# Mutating a nanobody against an antibiotic biosynthesis monooxygenase

The starting design was a nanobody (VHH) that could not be placed reliably on its target, an antibiotic biosynthesis monooxygenase from Flavobacteriaceae. All structures and binding outcomes described here were computed, not measured.

Target sequence: MIMEIMVKFELSAQENHIENIKVFFEKILQDTRDFDGCTGAQVSRSEQNPDKIVLIEYWESDTHFQKYLDWRKQTGDFNTLGSMLTTDPDIQIFELITTA

Starting design: QVQLQESGGGLVQAGGSLRLSCAASGNTFGIDYTGWYRQAPGKERELVASISSGGSTNYADSVKGRFTISRDNAKNTVYLQMNSLKPEDTAVYYCAALILRRGPTNSRTYIYTVYWGQGTQVTVSS

Residues are numbered sequentially along each chain, not by an antibody scheme. Every mutation was made in the nanobody, on the best design so far.

## Tyr112 to Phe

The first mutant changed Tyr112 to Phe in the CDR3 loop, where the tyrosine had no assignable partner. Predicted affinity held about level, and the starting design was kept. Removing the hydroxyl while retaining the ring left the nanobody's placement uncertain.

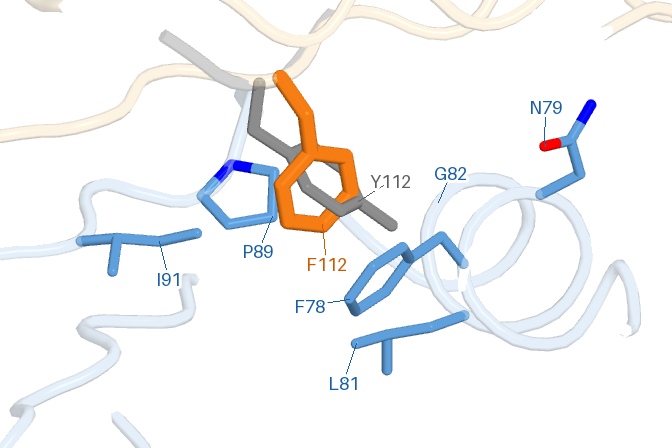
Tyr112 to Phe, with the old side chain in gray, the new one in orange and target residues, including Phe78, Pro89 and Ile91, in blue. The close-ups each come from a single predicted structure, whose polar contacts are dashed; the description keeps to bonds found in a majority of the models.

## Tyr110 to Ser

Tyr110 to Ser replaced another CDR3 ring of unknown contacts with a small polar group. The mutation was predicted to diminish binding and was dropped. No dependable binding mode emerged, so a loss of aromatic packing is only a possible cause.

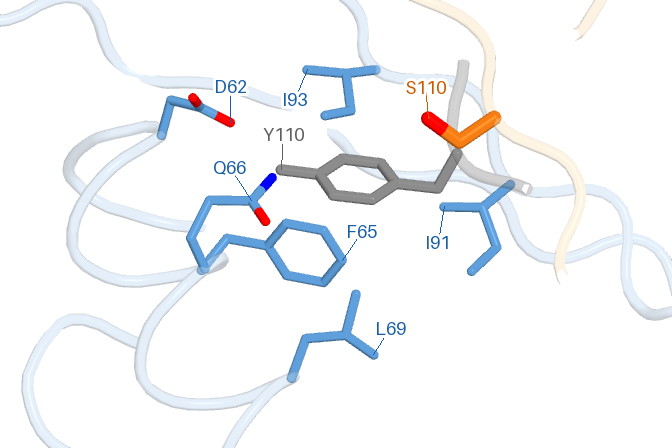
Tyr110 to Ser, with target Phe65, Leu69, Ile91 and Ile93.

## Leu98 to Tyr

Leu98 to Tyr put a phenol ring in place of a branched aliphatic side chain in CDR3, whose partners were likewise undefined. Predicted affinity fell, and leucine stayed. The complex remained too uncertain to show why.

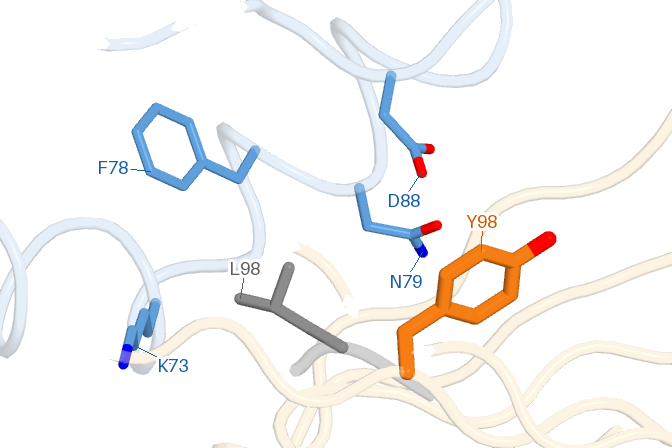
Leu98 to Tyr, with target Lys73, Phe78, Asn79 and Asp88.

## Asp32 to Ser and Thr109 to Arg

Asp32 to Ser in CDR1 was paired with Thr109 to Arg in CDR3; neither old residue had established contacts. The pair was predicted to diminish binding and was discarded. Both mutations made the nanobody more positive, but without a settled structure neither could be blamed.

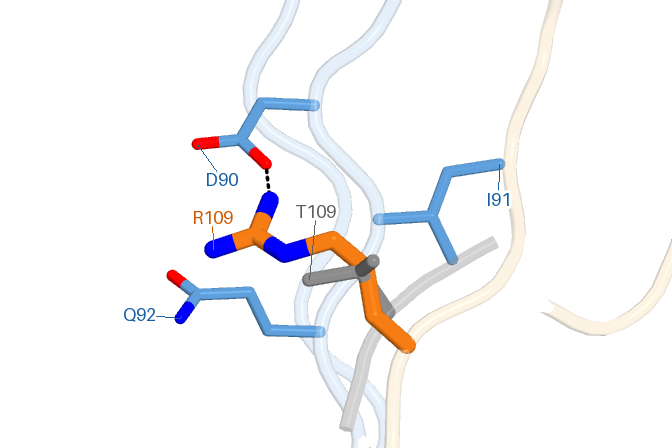
Thr109 to Arg, with target Asp90, Ile91 and Gln92.

## Tyr112 to Met

Tyr112 to Met exchanged the rigid ring, still without a known partner, for a flexible thioether. Predicted affinity rose sharply, and this became the best design so far.

The nanobody now took a definite position, with Met112 against target Phe78, Pro89 and Ile91. Since phenylalanine had not helped, losing the hydroxyl was not enough. Methionine probably conformed to this nonpolar patch better than either ring.

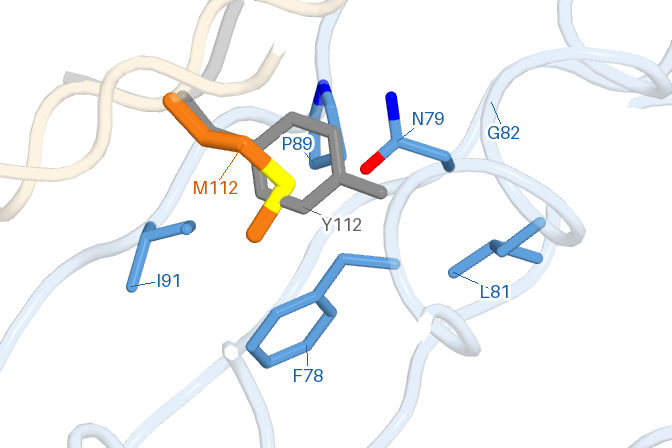
Tyr112 to Met, with target Phe78, Pro89 and Ile91.

## Leu98 to His and Arg108 to Leu

This mutant combined Leu98 to His with Arg108 to Leu. Leu98 lay against target Lys73 and Phe78, while Arg108, also in CDR3, touched target Ile93 and shared a main-chain hydrogen bond with it.

Predicted affinity fell steeply, and the pair was rejected. The defined binding mode was gone. Polar histidine may have suited leucine's nonpolar surroundings poorly, though the two effects could not be separated.

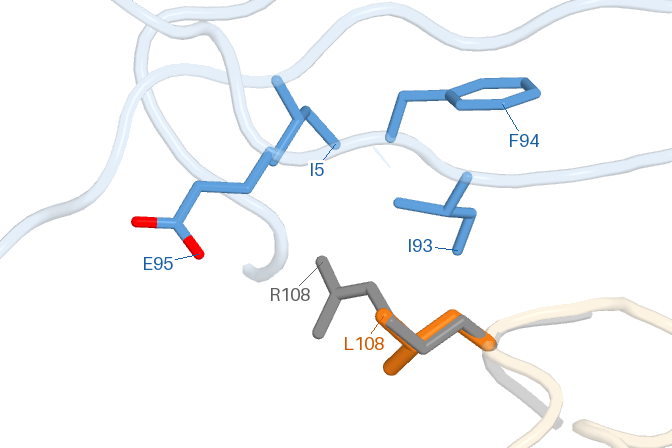
Arg108 to Leu, with target Ile5, Ile93, Phe94 and Glu95.

## Val114 to Ala

Val114 to Ala trimmed a CDR3 residue that rested on target Asn79 and hydrogen-bonded through its backbone to target Asp88. This was predicted to diminish binding greatly, so valine remained.

Alanine still touched Asn79 but lost the bond to Asp88, which nanobody Thr113 engaged instead. Valine's branched side chain may have both filled space and kept the backbone extended.

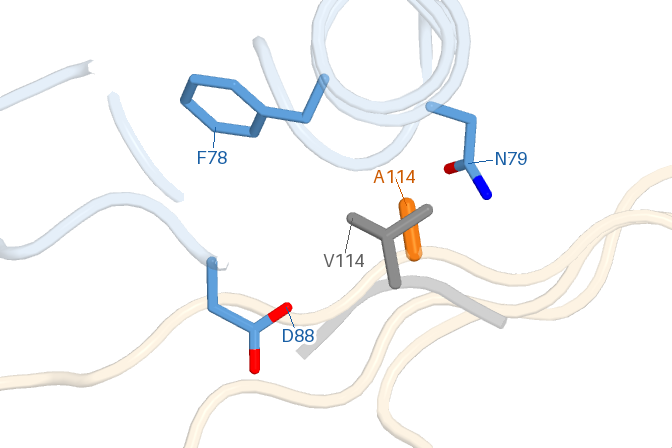
Val114 to Ala, with target Phe78, Asn79 and Asp88.

## Tyr33 to Ile and Arg108 to Asp

Tyr33 to Ile altered a CDR1 residue lying on target Gln74, and Arg108 to Asp reversed the charge beside target Ile93. Together they were predicted to boost binding, and both were carried forward.

Ile33 reached target Lys73 as well as Gln74, while Asp108 preserved the packing and main-chain bond with Ile93. Nanobody Tyr37, Leu47 and Asn58 gained contacts with target Gly76, Thr75 and Gln74, respectively, whereas nanobody Asp32, Thr109 and Val114 lost contacts. The interface seemed to have resettled, but this mutant alone could not show which mutation helped.

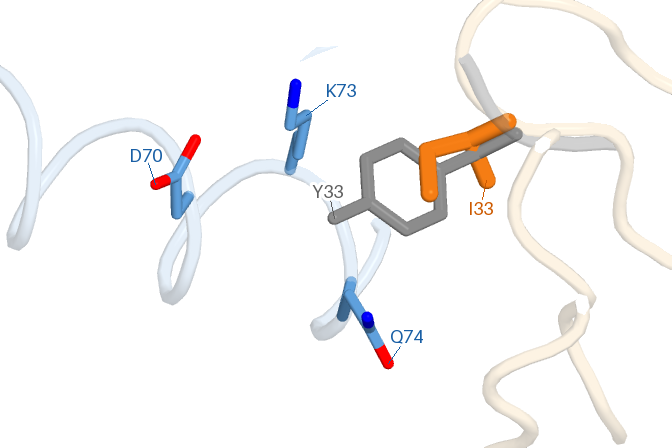
Tyr33 to Ile, with target Asp70, Lys73 and Gln74.

## Leu98 to Val

Leu98 to Val shortened the side chain that met target Lys73 and Phe78. A large fall in predicted affinity ruled it out. The nanobody could no longer be placed with confidence, suggesting that hydrophobicity was insufficient without leucine's reach and shape.

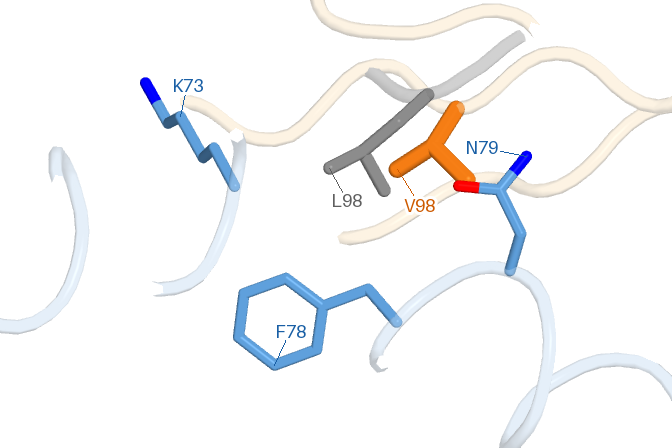
Leu98 to Val, with target Lys73, Phe78 and Asn79.

## Asp108 to Glu

Asp108 to Glu lengthened the acidic residue that leaned on target Ile93 and bonded to its backbone. Predicted affinity was essentially unchanged, and aspartate was retained.

Glutamate kept the hydrogen bond but not the packing, and nanobody Asp32 met target Lys73 again. The acid's exact length apparently mattered little.

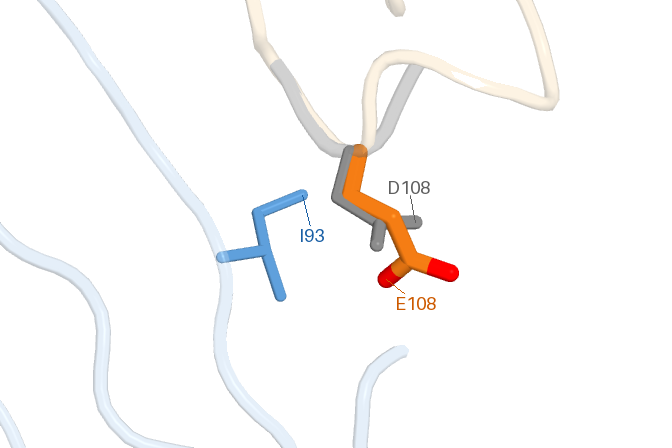
Asp108 to Glu, with target Ile93.

## Thr109 to Tyr

Thr109 to Tyr enlarged a residue that only grazed target Ile91 and Gln92. It was predicted to diminish binding severely and was not kept.

The ring merely brushed those residues and target Ile93. Although nanobody Asp32 reached target Lys73, Met112 lost target Ile91, and nanobody Ala97 lost its backbone bond to target Asn79. Tyrosine probably disturbed the loop while offering little packing in return.

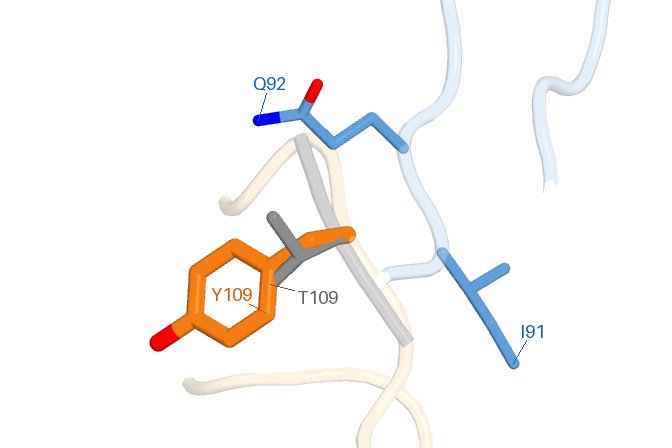
Thr109 to Tyr, with target Ile91 and Gln92.

## Asp108 to Gly and Val114 to Met

Asp108 to Gly removed the side chain touching target Ile93, and Val114 to Met lengthened one now resting on target Asn79 and Gly82. Predicted affinity fell, and neither was adopted.

Gly108 retained only the main-chain bond. Met114 kept Gly82 and gained a backbone bond to target Asp88, but left Asn79. Nanobody Tyr37 shifted from target Gly76 toward Asn79, and Leu47 parted from target Thr75. A looser loop or the longer side chain could have caused this rearrangement.

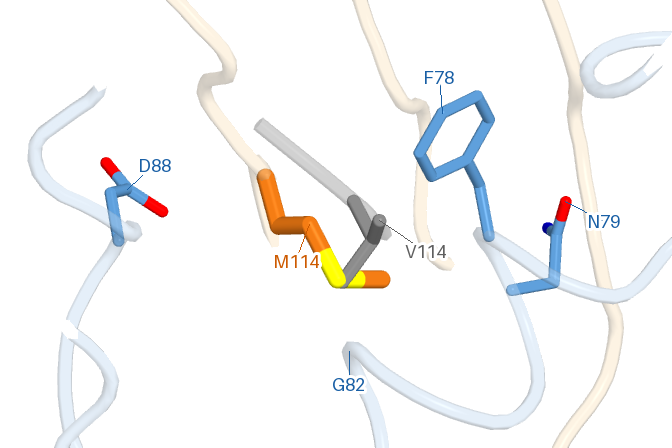
Val114 to Met, with target Phe78, Asn79, Gly82 and Asp88.

## Leu98 to Phe

Leu98 to Phe offered a flat ring to leucine's partners, target Lys73 and Phe78. Predicted affinity fell heavily, and leucine was kept. The binding mode again became uncertain. With valine and tyrosine also unfavorable, this site appeared to select for leucine's shape.

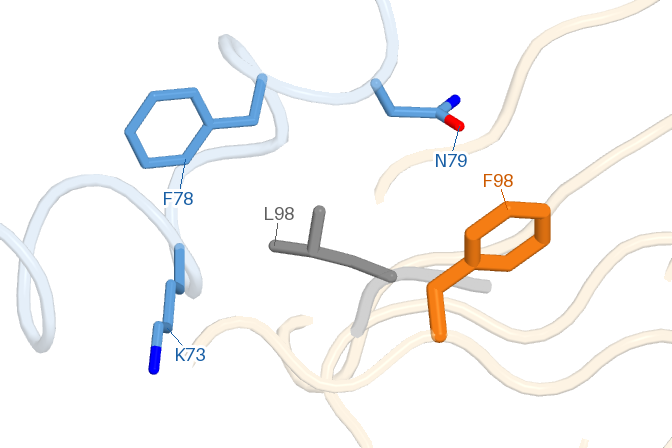
Leu98 to Phe, with target Lys73, Phe78 and Asn79.

## Asp108 to Arg

Asp108 to Arg restored the original residue against target Ile93, leaving nanobody Ile33 in place. The reversal was predicted to diminish binding strongly and was discarded.

The Ile93 contacts survived, but nanobody Tyr37, Leu47 and Asn58 lost the contacts gained earlier, while others formed, including a hydrogen bond from nanobody Glu44 to target Asn20. Replacing arginine therefore probably contributed to the earlier gain. Its charge or length may have shifted the whole nanobody, since local contacts did not explain the penalty.

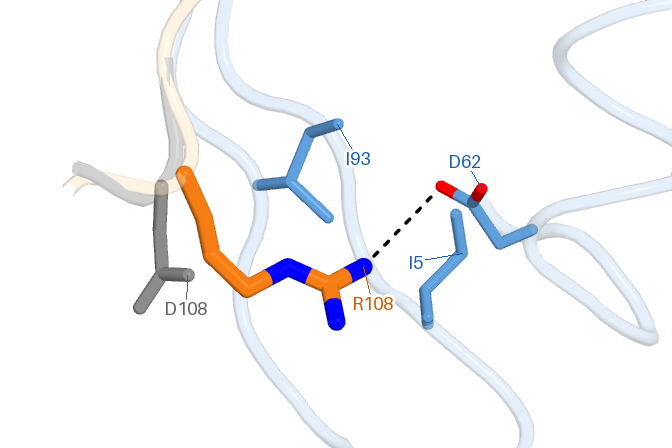
Asp108 to Arg, with target Ile5, Asp62 and Ile93.

## Asn58 to Thr and Met112 to Phe

Asn58 to Thr changed a CDR2 residue bonded to the backbone of target Gln74, and Met112 to Phe changed the one covering target Phe78, Pro89 and Ile91. Predicted affinity fell, leaving the best design so far unchanged.

Thr58 still hydrogen-bonded to Gln74, and Phe112 touched the same patch. Nanobody Asp32 and Leu100 gained contacts with target Lys73, but Ala97 lost its bond to target Asn79. The rigid ring may have displaced the loop, although a cost from threonine could not be excluded.

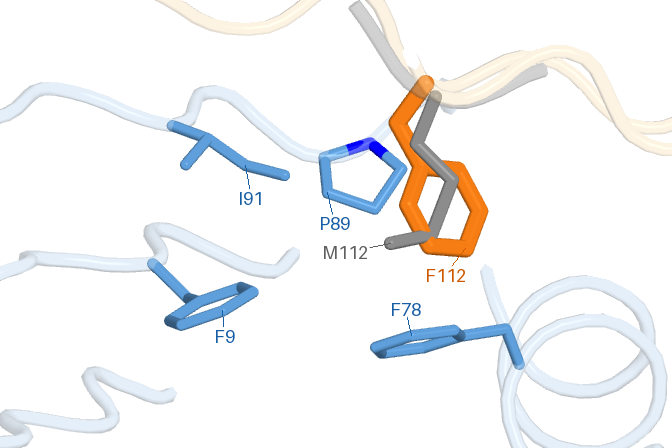
Met112 to Phe, with target Phe9, Phe78, Pro89 and Ile91.

## Leu100 to Trp and Asp108 to Tyr

Leu100 to Trp and Asp108 to Tyr added large rings to CDR3. The leucine had contacted target Leu69, Lys73 and Phe78, and the aspartate target Ile93. Predicted affinity fell sharply, and both were dropped.

Trp100 additionally reached target Phe9 and Ile91, but Tyr108 lacked the main-chain bond to Ile93. Nanobody Tyr110 and Met112 lost target Leu69 and Ile91, respectively. One or both rings probably crowded out existing interactions.

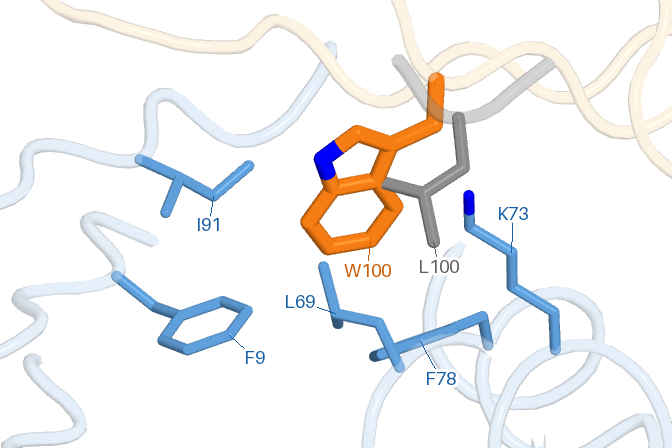
Leu100 to Trp, with target Phe9, Leu69, Lys73, Phe78 and Ile91.

## Thr113 to Arg

Thr113 to Arg placed a positive charge at a CDR3 position that touched and hydrogen-bonded to target Asp88. The mutation was predicted to boost binding and joined the best design so far.

Arginine stayed against Asp88 and formed a salt bridge with it, while nanobody Tyr110 gained a hydrogen bond to target Gln66. Pairing the carboxylate with a charged guanidinium instead of a neutral hydroxyl was the likely benefit.

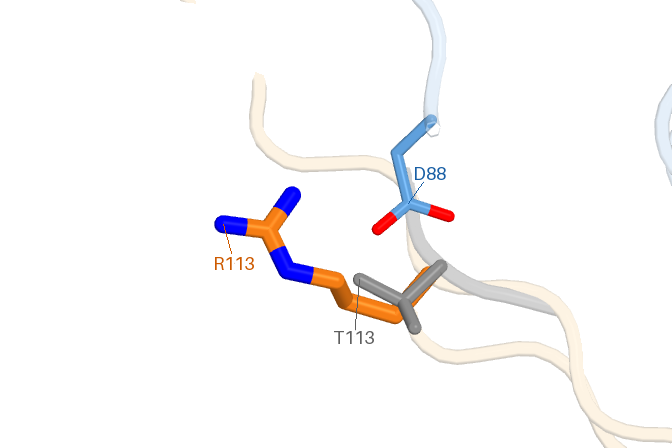
Thr113 to Arg, with target Asp88.

## Ser56 to Gln and Asp108 to Met

Ser56 to Gln extended a CDR2 residue with no consistent partner, and Asp108 to Met removed the charge from the residue bonded to target Ile93. Predicted affinity scarcely moved, and the pair was not adopted.

Gln56 hydrogen-bonded to target Gln74, and Met108 kept the main-chain bond while nestling against Ile93. Nanobody Val114 regained its bond to target Asp88, but Leu47 lost target Thr75. Unless the two effects cancelled, position 108 did not appear to need an acid.

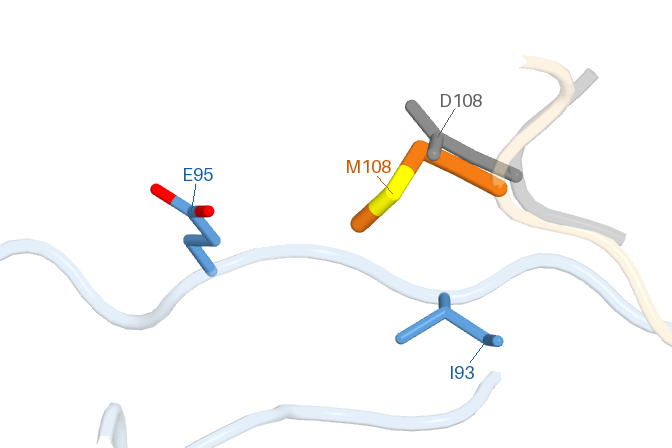
Asp108 to Met, with target Ile93 and Glu95.

## What this target wants from a binder

The best design overall carried Tyr33 to Ile, Arg108 to Asp, Tyr112 to Met and Thr113 to Arg. Its interface was confidently modelled, and its predicted affinity stood far above that of the start.

Final design: QVQLQESGGGLVQAGGSLRLSCAASGNTFGIDITGWYRQAPGKERELVASISSGGSTNYADSVKGRFTISRDNAKNTVYLQMNSLKPEDTAVYYCAALILRRGPTNSDTYIMRVYWGQGTQVTVSS

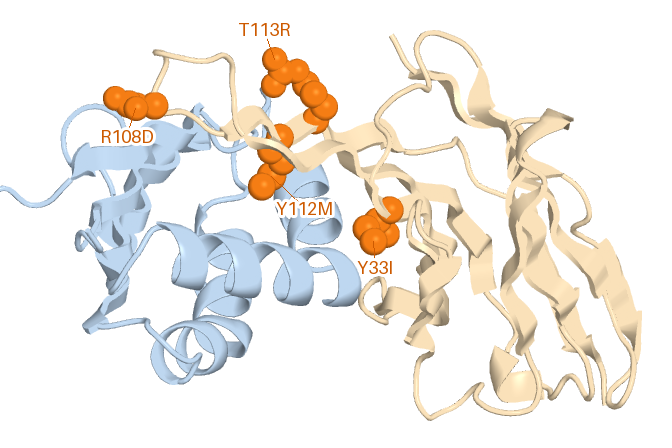
The final complex, with the target in pale blue, the nanobody in pale orange and side chains that differ from the start as orange spheres.

The predictions favor a CDR3 fitted closely to the nonpolar surface around target Phe78 and Ile91: flexible methionine at 112, leucine at 98 and, less certainly, leucine at 100. They also favor valine at 114, against target Asn79 and Gly82, and tyrosine at 110, which covered target Phe65, Leu69, Ile91 and Ile93. The backbones of nanobody residues 108 and 110 paired with the target strand at Ile93 and Ile91.

Around this core, the predictions favor complementary charge, especially arginine at 113 opposite target Asp88. Nanobody Asp32, Glu44 and Arg102 also formed salt bridges, with target Lys73, Lys27 and Asp62, respectively. Position 108 accepted either acid and perhaps methionine.

They disfavor arginine at 108, valine or aromatic rings at 98, tyrosine at 109, and smaller side chains at 110 or 114. Rings at 112 fared worse than methionine, and extra bulk brought no predicted benefit where existing contacts were lost.